The site considered here presents a mixed chemical problem: a helical surface on which greasy side chains and very small residues lie among lysines, arginines and a glutamate. A binder has to cover the nonpolar part while accommodating the charges around it. The target is an ADF-H domain-containing protein from Coemansia, possibly represented by a single domain, and the binder is a 75-residue minibinder. All structures and binding effects below are predicted by computation, and none is an experimental observation.

Target sequence: MGLCDNPEIQQAYEDVRDDKSETMWMLLEFDEATKADELRVTAKGTGDIEELKEKLSDDAPAFGYIRVPMANDELSQRTKFVLISWCGKNTKVMRRARLGIQKGELKRVIDSFSIEIPADDTDDLDAKEILLQLKKAGGANYDRQASDY

Starting binder sequence: SEEIAKIEFDIRMLKDARENIRYLKRMVENAKDVTSKEEKKEQKELMAELKAREAKNERRIAEAEAKLAEAEANQ

Backbone model:
């Protein structure tokens, strides 16, 4: 079974991206029984980044994907997507290196996001900082292009 | 042309992946928390995997650069 062959991963990804779905985020973790060779969807939620952060463990690597609603002065709320690569500080170097390889494989399925945030501490996932990074990534240039309706 | 721009984008992505593979090789090679027999075996196996991925990546870069040269010649 391939790393991302679980069809639940694609379904959860589509749920997070769907404007009509209540799902705001998903968490992917490794199945410890398979020596971390397979990812599974272990959590989904309708809350914000604080809810996702509660599911992270210093002892277990994970990938998060989250919808972030953004306010705009000239437009209704816009939505941006963030890929989170969680690798706790206690993770052995060999595991960390393998995660780097596995992240590349995951991006073939999770192929659309605004920014990627590597994190080894929940302080790396500050809501205000994430909003700032999202604004920089699509901010001034994106707002000017959006007026081309 | 759009074909050339796409090929140039692909080459840039492949070269970025090459640098990531090189970074991971250095991380694995320099790991200081590898102490058991099993961990040393894993280190050797992972280095072999990274070398194989690097070789494949180099072939893809060479193929993409050849594709770019052909596309430029056909303008």
């Amino acid at each position: 079974m391939g790393l991302c062959d679980n069809p639940e991963i694609q379904q959860a990804y589509e749920d997070v991206r769907d404007d009509k779905s209540e799902t705001m985020w998903m968490l992917l973790e490794f199945d410890e029984a398979t020596k971390a060779d397979e990812l599974r969807v272990t959590a989904k939620g309708t809350g914000d980044i604080e809810e996702l952060k509660e599911k992270l463990s210093d002892d277990a690597p994970a990938f998060g994907y989250i919808r972030v609603p953004m306010a705009n002065d000239e437009l209704s709320q816009r939505t941006k997507f963030v890929l989170i690569s969680w690798c706790g500080k206690n993770t052995k170097v060999m595991r960390r290196a393998r995660l780097g390889i596995q992240k590349g494989e995951l991006k073939r399925v999770i192929d659309s996001f605004s920014i990627e945030i590597p994190a080894d501490d929940t302080d790396d996932l500050d809501a205000k900082e994430i909003l700032l990074q999202l604004k920089k990534a699509g901010g001034a240039n994106y707002d000017r292009q959006a007026s081309d309706y | 042309s759009e074909e050339i721009a796409k090929i140039e984008f692909d080459i840039r992505m492949l070269k970025d992946a090459r640098e990531n593979i090189r970074y991971l090789k250095r991380m694995v090679e320099n790991a200081k928390d590898v102490t058991s027999k099993e961990e040393k075996k894993e280190q050797k196996e992972l280095m072999a995997e990274l070398k194989a991925r690097e070789a494949k990546n180099e072939r893809r870069i060479a193929e993409a650069e050849a594709k770019l040269a052909e596309a430029e010649a056909n303008q």

In the starting model, binder L24, M27 and V28 of helix 1 cover target V93, M94, R96, A97 and G100. The following binder loop, with A31, D33 and V34, lies against target K92, V93 and M94. From binder helix 2, Q43 and L46 meet target M94, L50 and R53 meet target I101, and E39, E49 and R53 form salt bridges with target K92, R98 and E105, respectively. Each variant is made from, and compared with, the best design so far, called the incumbent. All edits are to the binder.

D16→N is predicted to be neutral for binding. Neither the acid nor the amide at this helix 1 position makes steady contact with the target. A close approach between like charges, binder R60 and target R108, disappears without evident benefit. The starting design remains the incumbent.

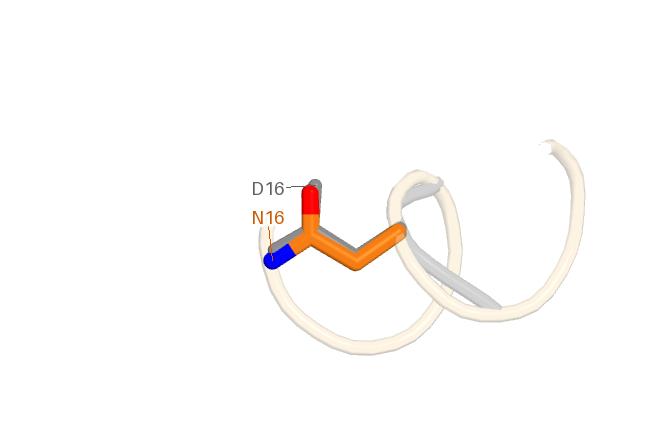
D16→N, with the old binder laid onto the new pose and no target residue near enough to draw; close-ups show the old side chain in gray, the new in orange and target residues in blue. The close-ups each come from a single predicted structure, whose polar contacts are dashed; the text goes by what most predictions agree on, which may be fewer bonds.

Against the incumbent, the A52→Q variant ties on predicted affinity. Position 52 in helix 2 engages no target residue, even with the longer polar side chain. Binder R60 again loses its proximity to target R108, and the edit is not kept.

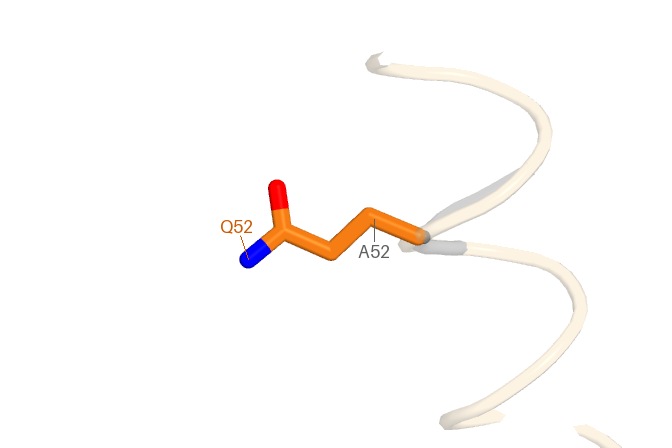
A52→Q, with the old binder laid onto the new pose and no target residue close enough to be drawn.

For E8→R, the computed result is a neutral change. The charge reversal occurs on helix 1, where neither side chain has a steady target partner. Here too binder R60 parts from target R108, which suggests that this approach is incidental. The incumbent stands.

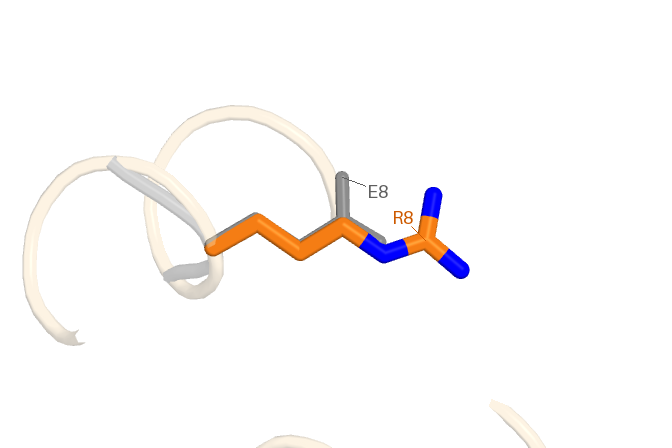
E8→R, with the old binder laid onto the new pose and no target residue within drawing range.

Modelled binding by the Q43→Y variant trails that of the incumbent. Tyrosine, like glutamine, packs against target M94 from helix 2, but the pose shifts. Binder M13, L14 and A17 reach target Y149, while binder D33 loses its packing and backbone hydrogen bond with target V93, and binder R53 its salt bridge with target E105. The bulky ring may trade well-placed polar interactions for less useful packing. Q43 is retained.

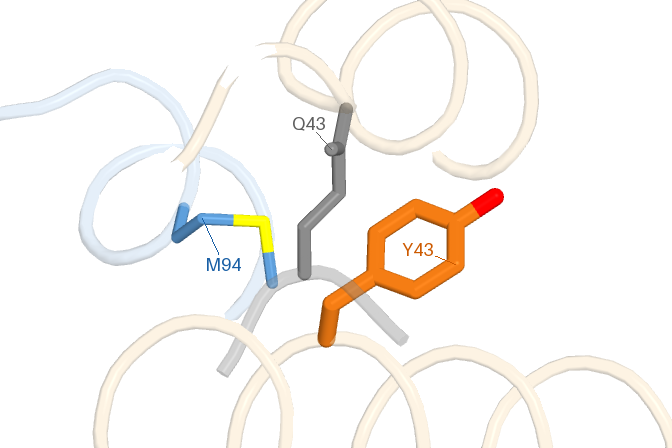
Q43→Y beside target M94.

Given E39→D, the binder will likely bind the target better. Both acids form a salt bridge from helix 2 to target K92, but aspartate is shorter by a methylene. The pose shifts, and binder M13 now packs against target Y142. The shorter link plausibly lets the binder settle more favorably without sacrificing the charge pair. This variant becomes the incumbent.

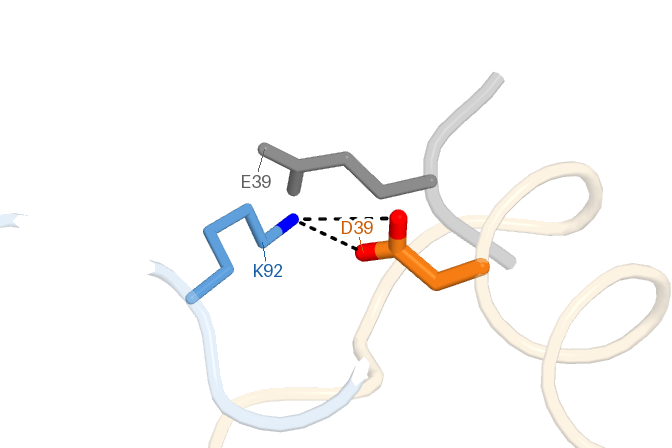
E39→D beside target K92.

The variant with L24→S and D39→E, modelled with the target, appears to be a much weaker binder. No reliable pose emerges. In the incumbent, L24 of helix 1 covers target A97, G100 and I101, a shallow nonpolar patch that a small, polar serine would fill poorly. Because E39 supported a pose in the starting design, serine is the likelier cause, although it is not tested alone. Neither edit is kept.

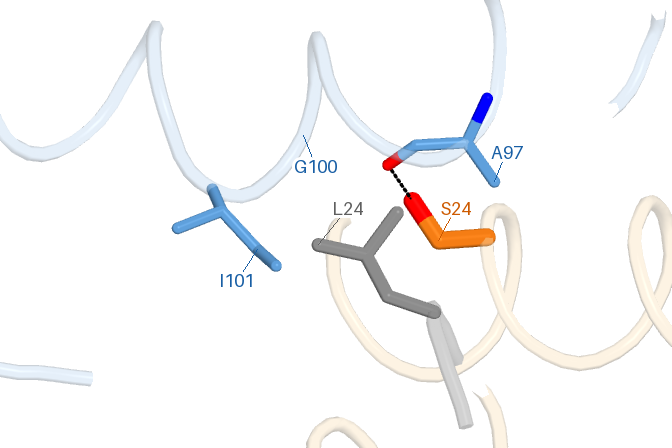
L24→S with target A97, G100 and I101.

D33→W is predicted to be strongly unfavorable for binding, and the model cannot place the variant with confidence. The loop aspartate lies against target K92 and V93 and hydrogen-bonds to the V93 backbone. A small carboxylate is well suited to accepting a hydrogen bond near the start of a helix, whereas an indole cannot take that role and probably crowds the loop. D33 stays.

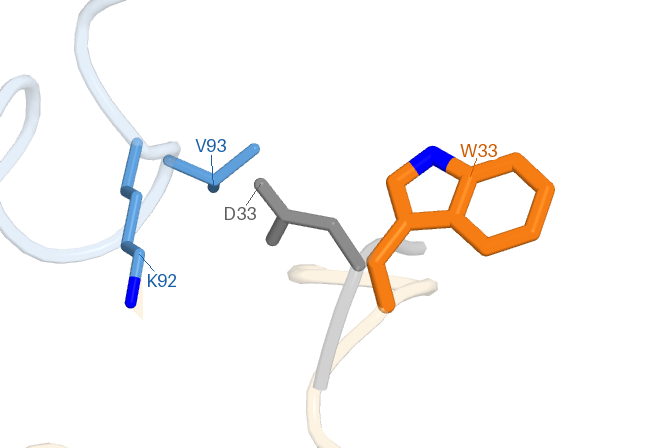
D33→W with target K92 and V93.

Against the incumbent, the variant combining E49→D and K56→N wins on predicted affinity. Both positions are in helix 2. E49 forms a salt bridge with target R98, while D49 only grazes target I101; position 56 has no steady target contact before or after. These contacts do not explain the gain, and neither edit can be credited separately, but the E49 bridge appears dispensable. Both edits enter the new incumbent.

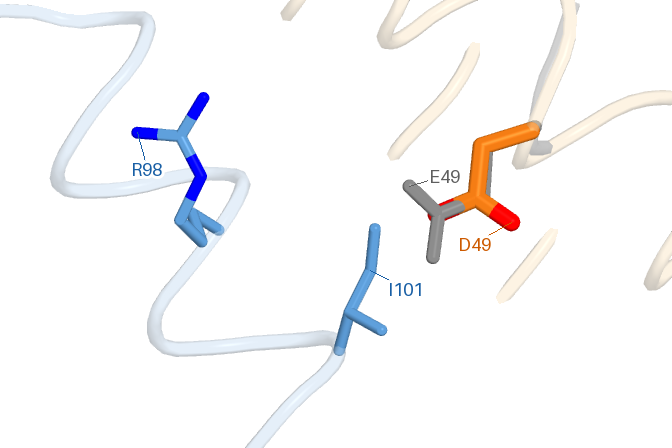
E49→D with target R98 and I101.

For R53→Q, the prediction is a large setback, with no dependable pose. Arginine does double duty on helix 2, packing against target I101 and pairing its charge with target E105. Glutamine is shorter and neutral, so it presumably lacks both the reach and the electrostatic attraction. R53 is retained.

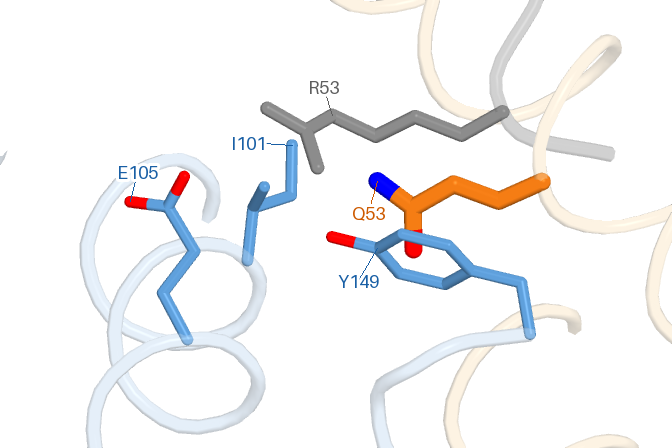
R53→Q with target I101, E105 and Y149.

Computed binding by the variant with E2→A and D49→N falls far behind that of the incumbent. Position 2 in helix 1 has no steady target contact in either form, N49 brushes target I101 as D49 does, and binder L46 gains packing against target R98. The contacts leave the loss unexplained. Both edits remove negative charge, which could matter opposite a basic site, but their effects are not separated. Both are discarded.

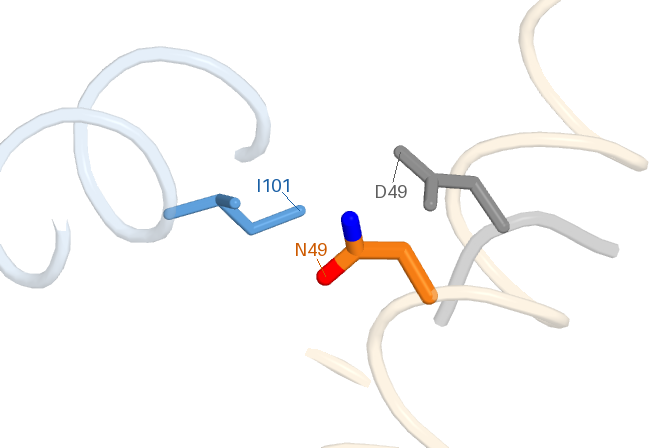
D49→N beside target I101.

Given V28→M and R60→Q, the binder will likely bind far worse, and its placement becomes uncertain. V28 of helix 1 packs against target M94, whereas R60 of helix 2 has no steady target contact in this incumbent. A long methionine may overfill the space that suits a compact valine, though a contribution from Q60 cannot be excluded. The incumbent is unchanged.

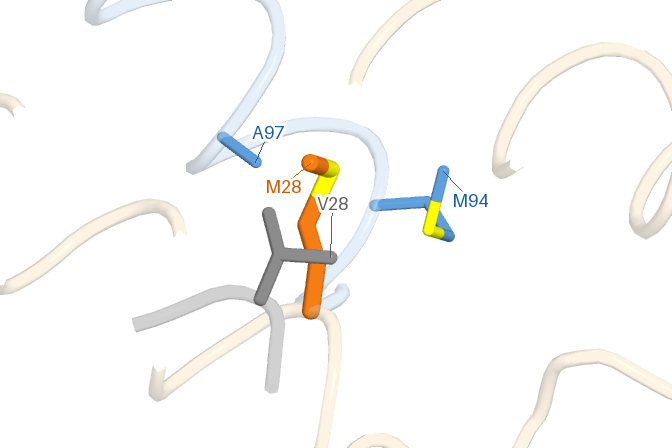
V28→M with target M94 and A97.

The A5→L variant seems, in the model, no different as a binder. Alanine at this early helix 1 position has no steady target contact, and leucine makes only a glancing one with target Y149, probably burying too little surface to matter. The edit is not adopted.

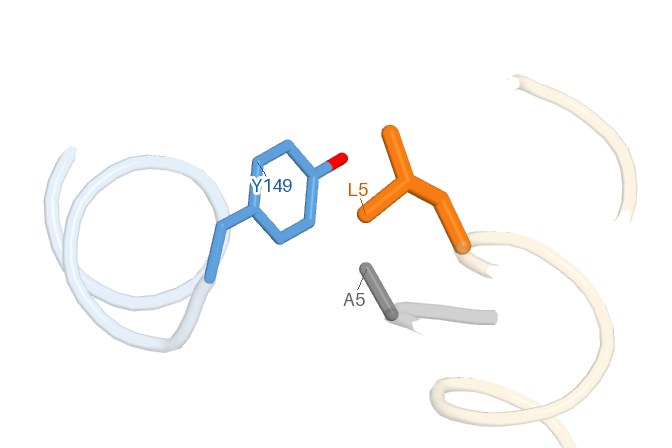
A5→L with target Y149.

M27→L together with E42→F is predicted to be highly unfavorable for binding, yielding no trustworthy pose. M27 of helix 1 spans target V93, R96 and A97. E42 of helix 2, in this incumbent, packs against target M94 and R98 and forms a salt bridge with R98. Branched leucine may fit less readily than flexible methionine, and phenylalanine cannot supply the charge pair. Either could be responsible, and both are dropped.

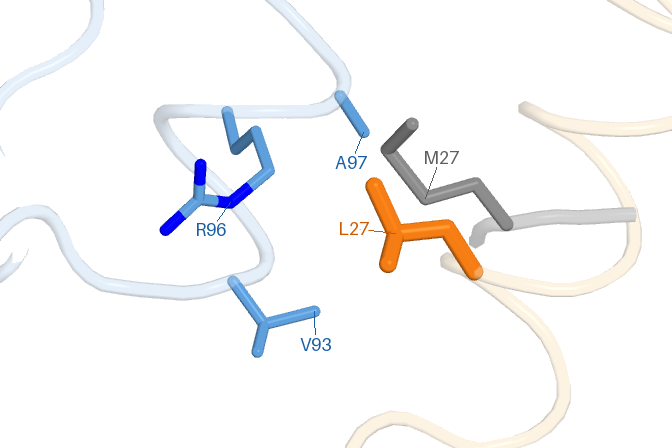
M27→L with target V93, R96 and A97.

Against the incumbent, the variant with A5→R and A31→E loses heavily on predicted affinity. R5, like A5, has no steady target contact. In the loop, A31 rests on target V93, and E31 extends over both V93 and M94. Binder L46 gains packing against target R98, but binder D33 loses its hold on target K92 and V93, including the backbone hydrogen bond. A larger, charged residue on this nonpolar spot may displace D33, although the variant does not isolate that edit. Neither is carried forward.

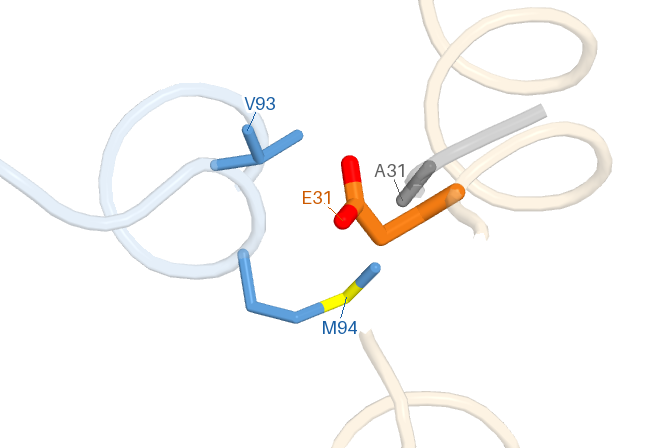
A31→E with target V93 and M94.

For F9→I, the modelled change is neutral. The helix 1 phenylalanine only skims target D143 and R144, and isoleucine makes no steady contact, so the ring seems to contribute little in this incumbent. F9 remains.

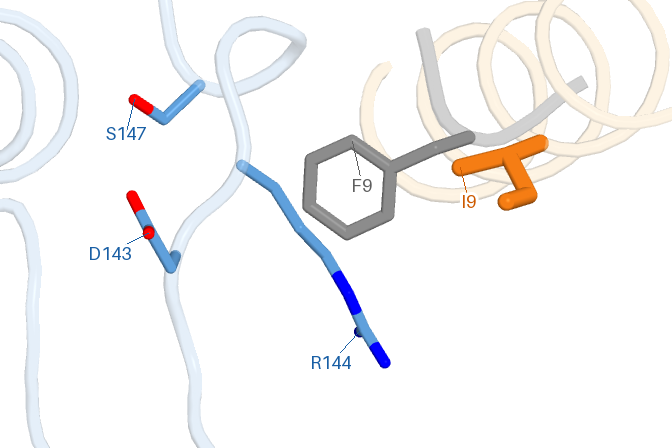
F9→I with target D143, R144 and S147.

Predicted binding by the M27→P variant lags far behind that of the incumbent, and no credible pose is found. Proline cannot reproduce the reach of methionine across target V93, R96 and A97. It also lacks a backbone NH and may distort helix 1, so the loss could reflect folding as well as packing. M27 is kept.

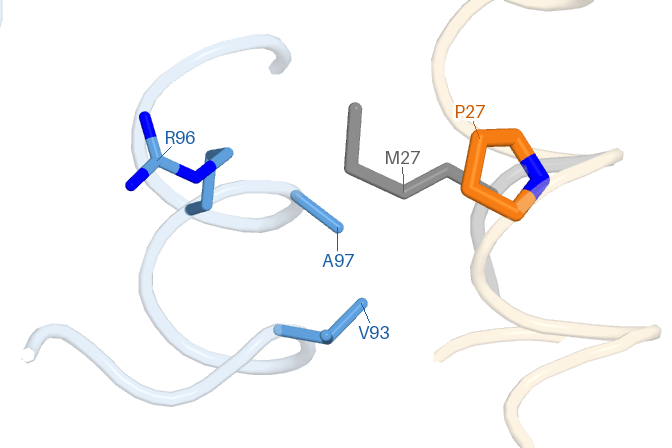
M27→P, with the variant laid onto the earlier design's pose beside target V93, R96 and A97.

Given Y23→R, the binder will likely bind the target worse. Neither residue at this helix 1 position has a steady target contact, and the new packing of binder L46 against target R98 offers no clear explanation. Added positive charge facing a basic surface is one possibility. The incumbent stands.

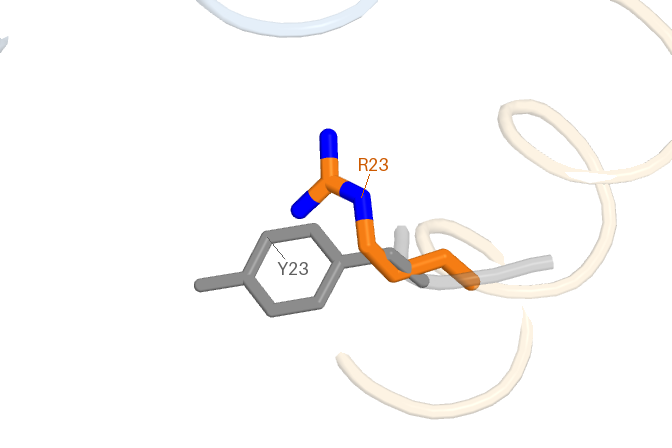
Y23→R, with no target residue close enough to be drawn.

The N20→E variant, modelled in the complex, appears to be a much stronger binder. Asparagine has no steady target contact, whereas glutamate reaches from helix 1 to form a salt bridge with target K103 and pack against target Y149. Binder R53 also gains packing against target E105 and Y149 and a hydrogen bond to the Y149 backbone. The longer, charged side chain thus seems both to satisfy the lysine and to help secure the target's terminal tyrosine between the binder helices. This variant becomes the incumbent.

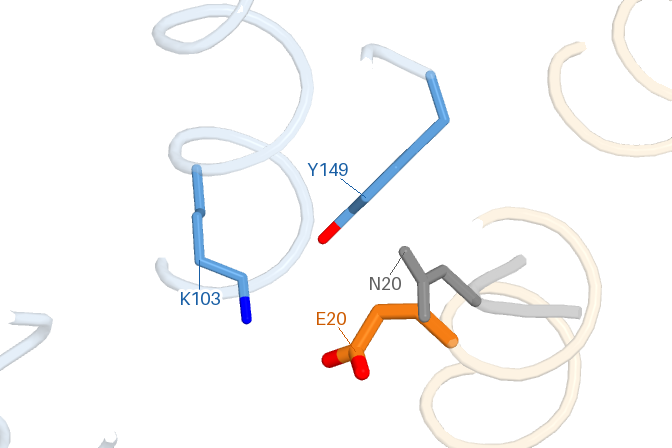
N20→E with target K103 and Y149.

R60→Y is predicted to be unfavorable for binding. In the new incumbent, this helix 2 arginine forms a salt bridge with target D148 and a hydrogen bond to its backbone. Tyrosine makes no steady contact, and packing is also lost between binder E20 and target Y149 and between binder R53 and target E105. R60 therefore appears to help hold the target's tail once E20 is present. The edit is rejected.

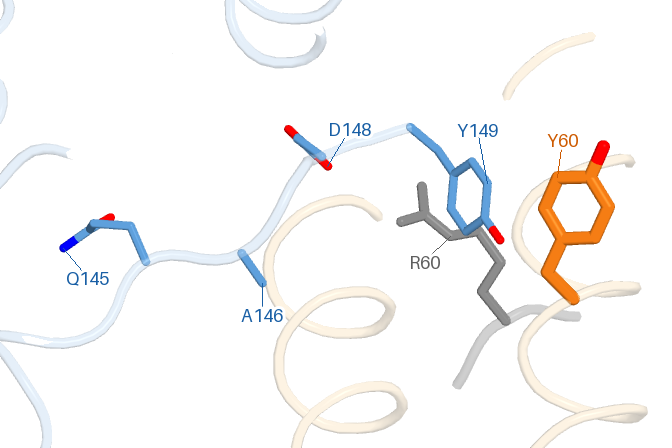
R60→Y with target Q145, A146, D148 and Y149.

The best design overall carries N20→E, E39→D, E49→D and K56→N. It is predicted to bind far better than the start, with a confidently modelled interface in which binder helix 1 also lies along target Y142, R144, A146 and Y149.

Final binder sequence: SEEIAKIEFDIRMLKDAREEIRYLKRMVENAKDVTSKEDKKEQKELMADLKAREANNERRIAEAEAKLAEAEANQ

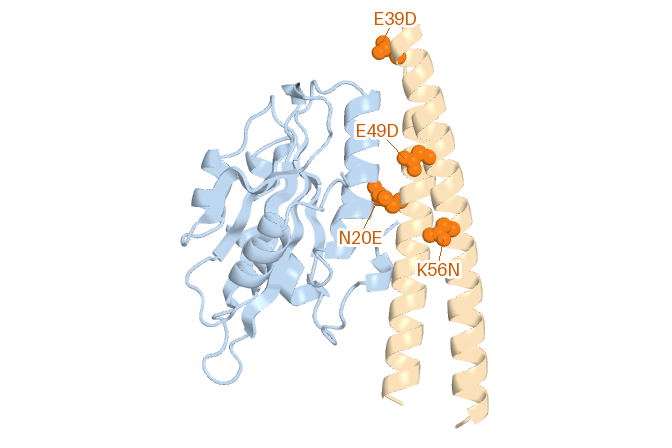
The whole final complex, with the target in pale blue, the binder in pale orange and side chains that differ from the start as orange spheres.

The predictions favor a closely fitted nonpolar center: binder L24 over target G100 and I101, M27 across target V93, R96 and A97, compact V28 against target M94, and a small A31 on target V93. Support for L24, V28 and A31 comes from paired edits and is correspondingly less certain. Beside this center, they favor binder D33 as a small hydrogen-bond partner for the target V93 backbone.

Around the rim, the predictions favor complementary charges of suitable length: a short acid at binder position 39 for target K92, glutamate at 20 for target K103 and Y149, and arginines at 53 and 60 for target E105 and D148. Binder E42 supplies the partner for target R98, although its contribution is not isolated. They disfavor bulky aromatics at binder positions 33, 43 and 60, proline at 27, glutamine at 53 and arginine at 23. Edits outside the interface mostly offer no predicted gain, but they cannot be assumed harmless.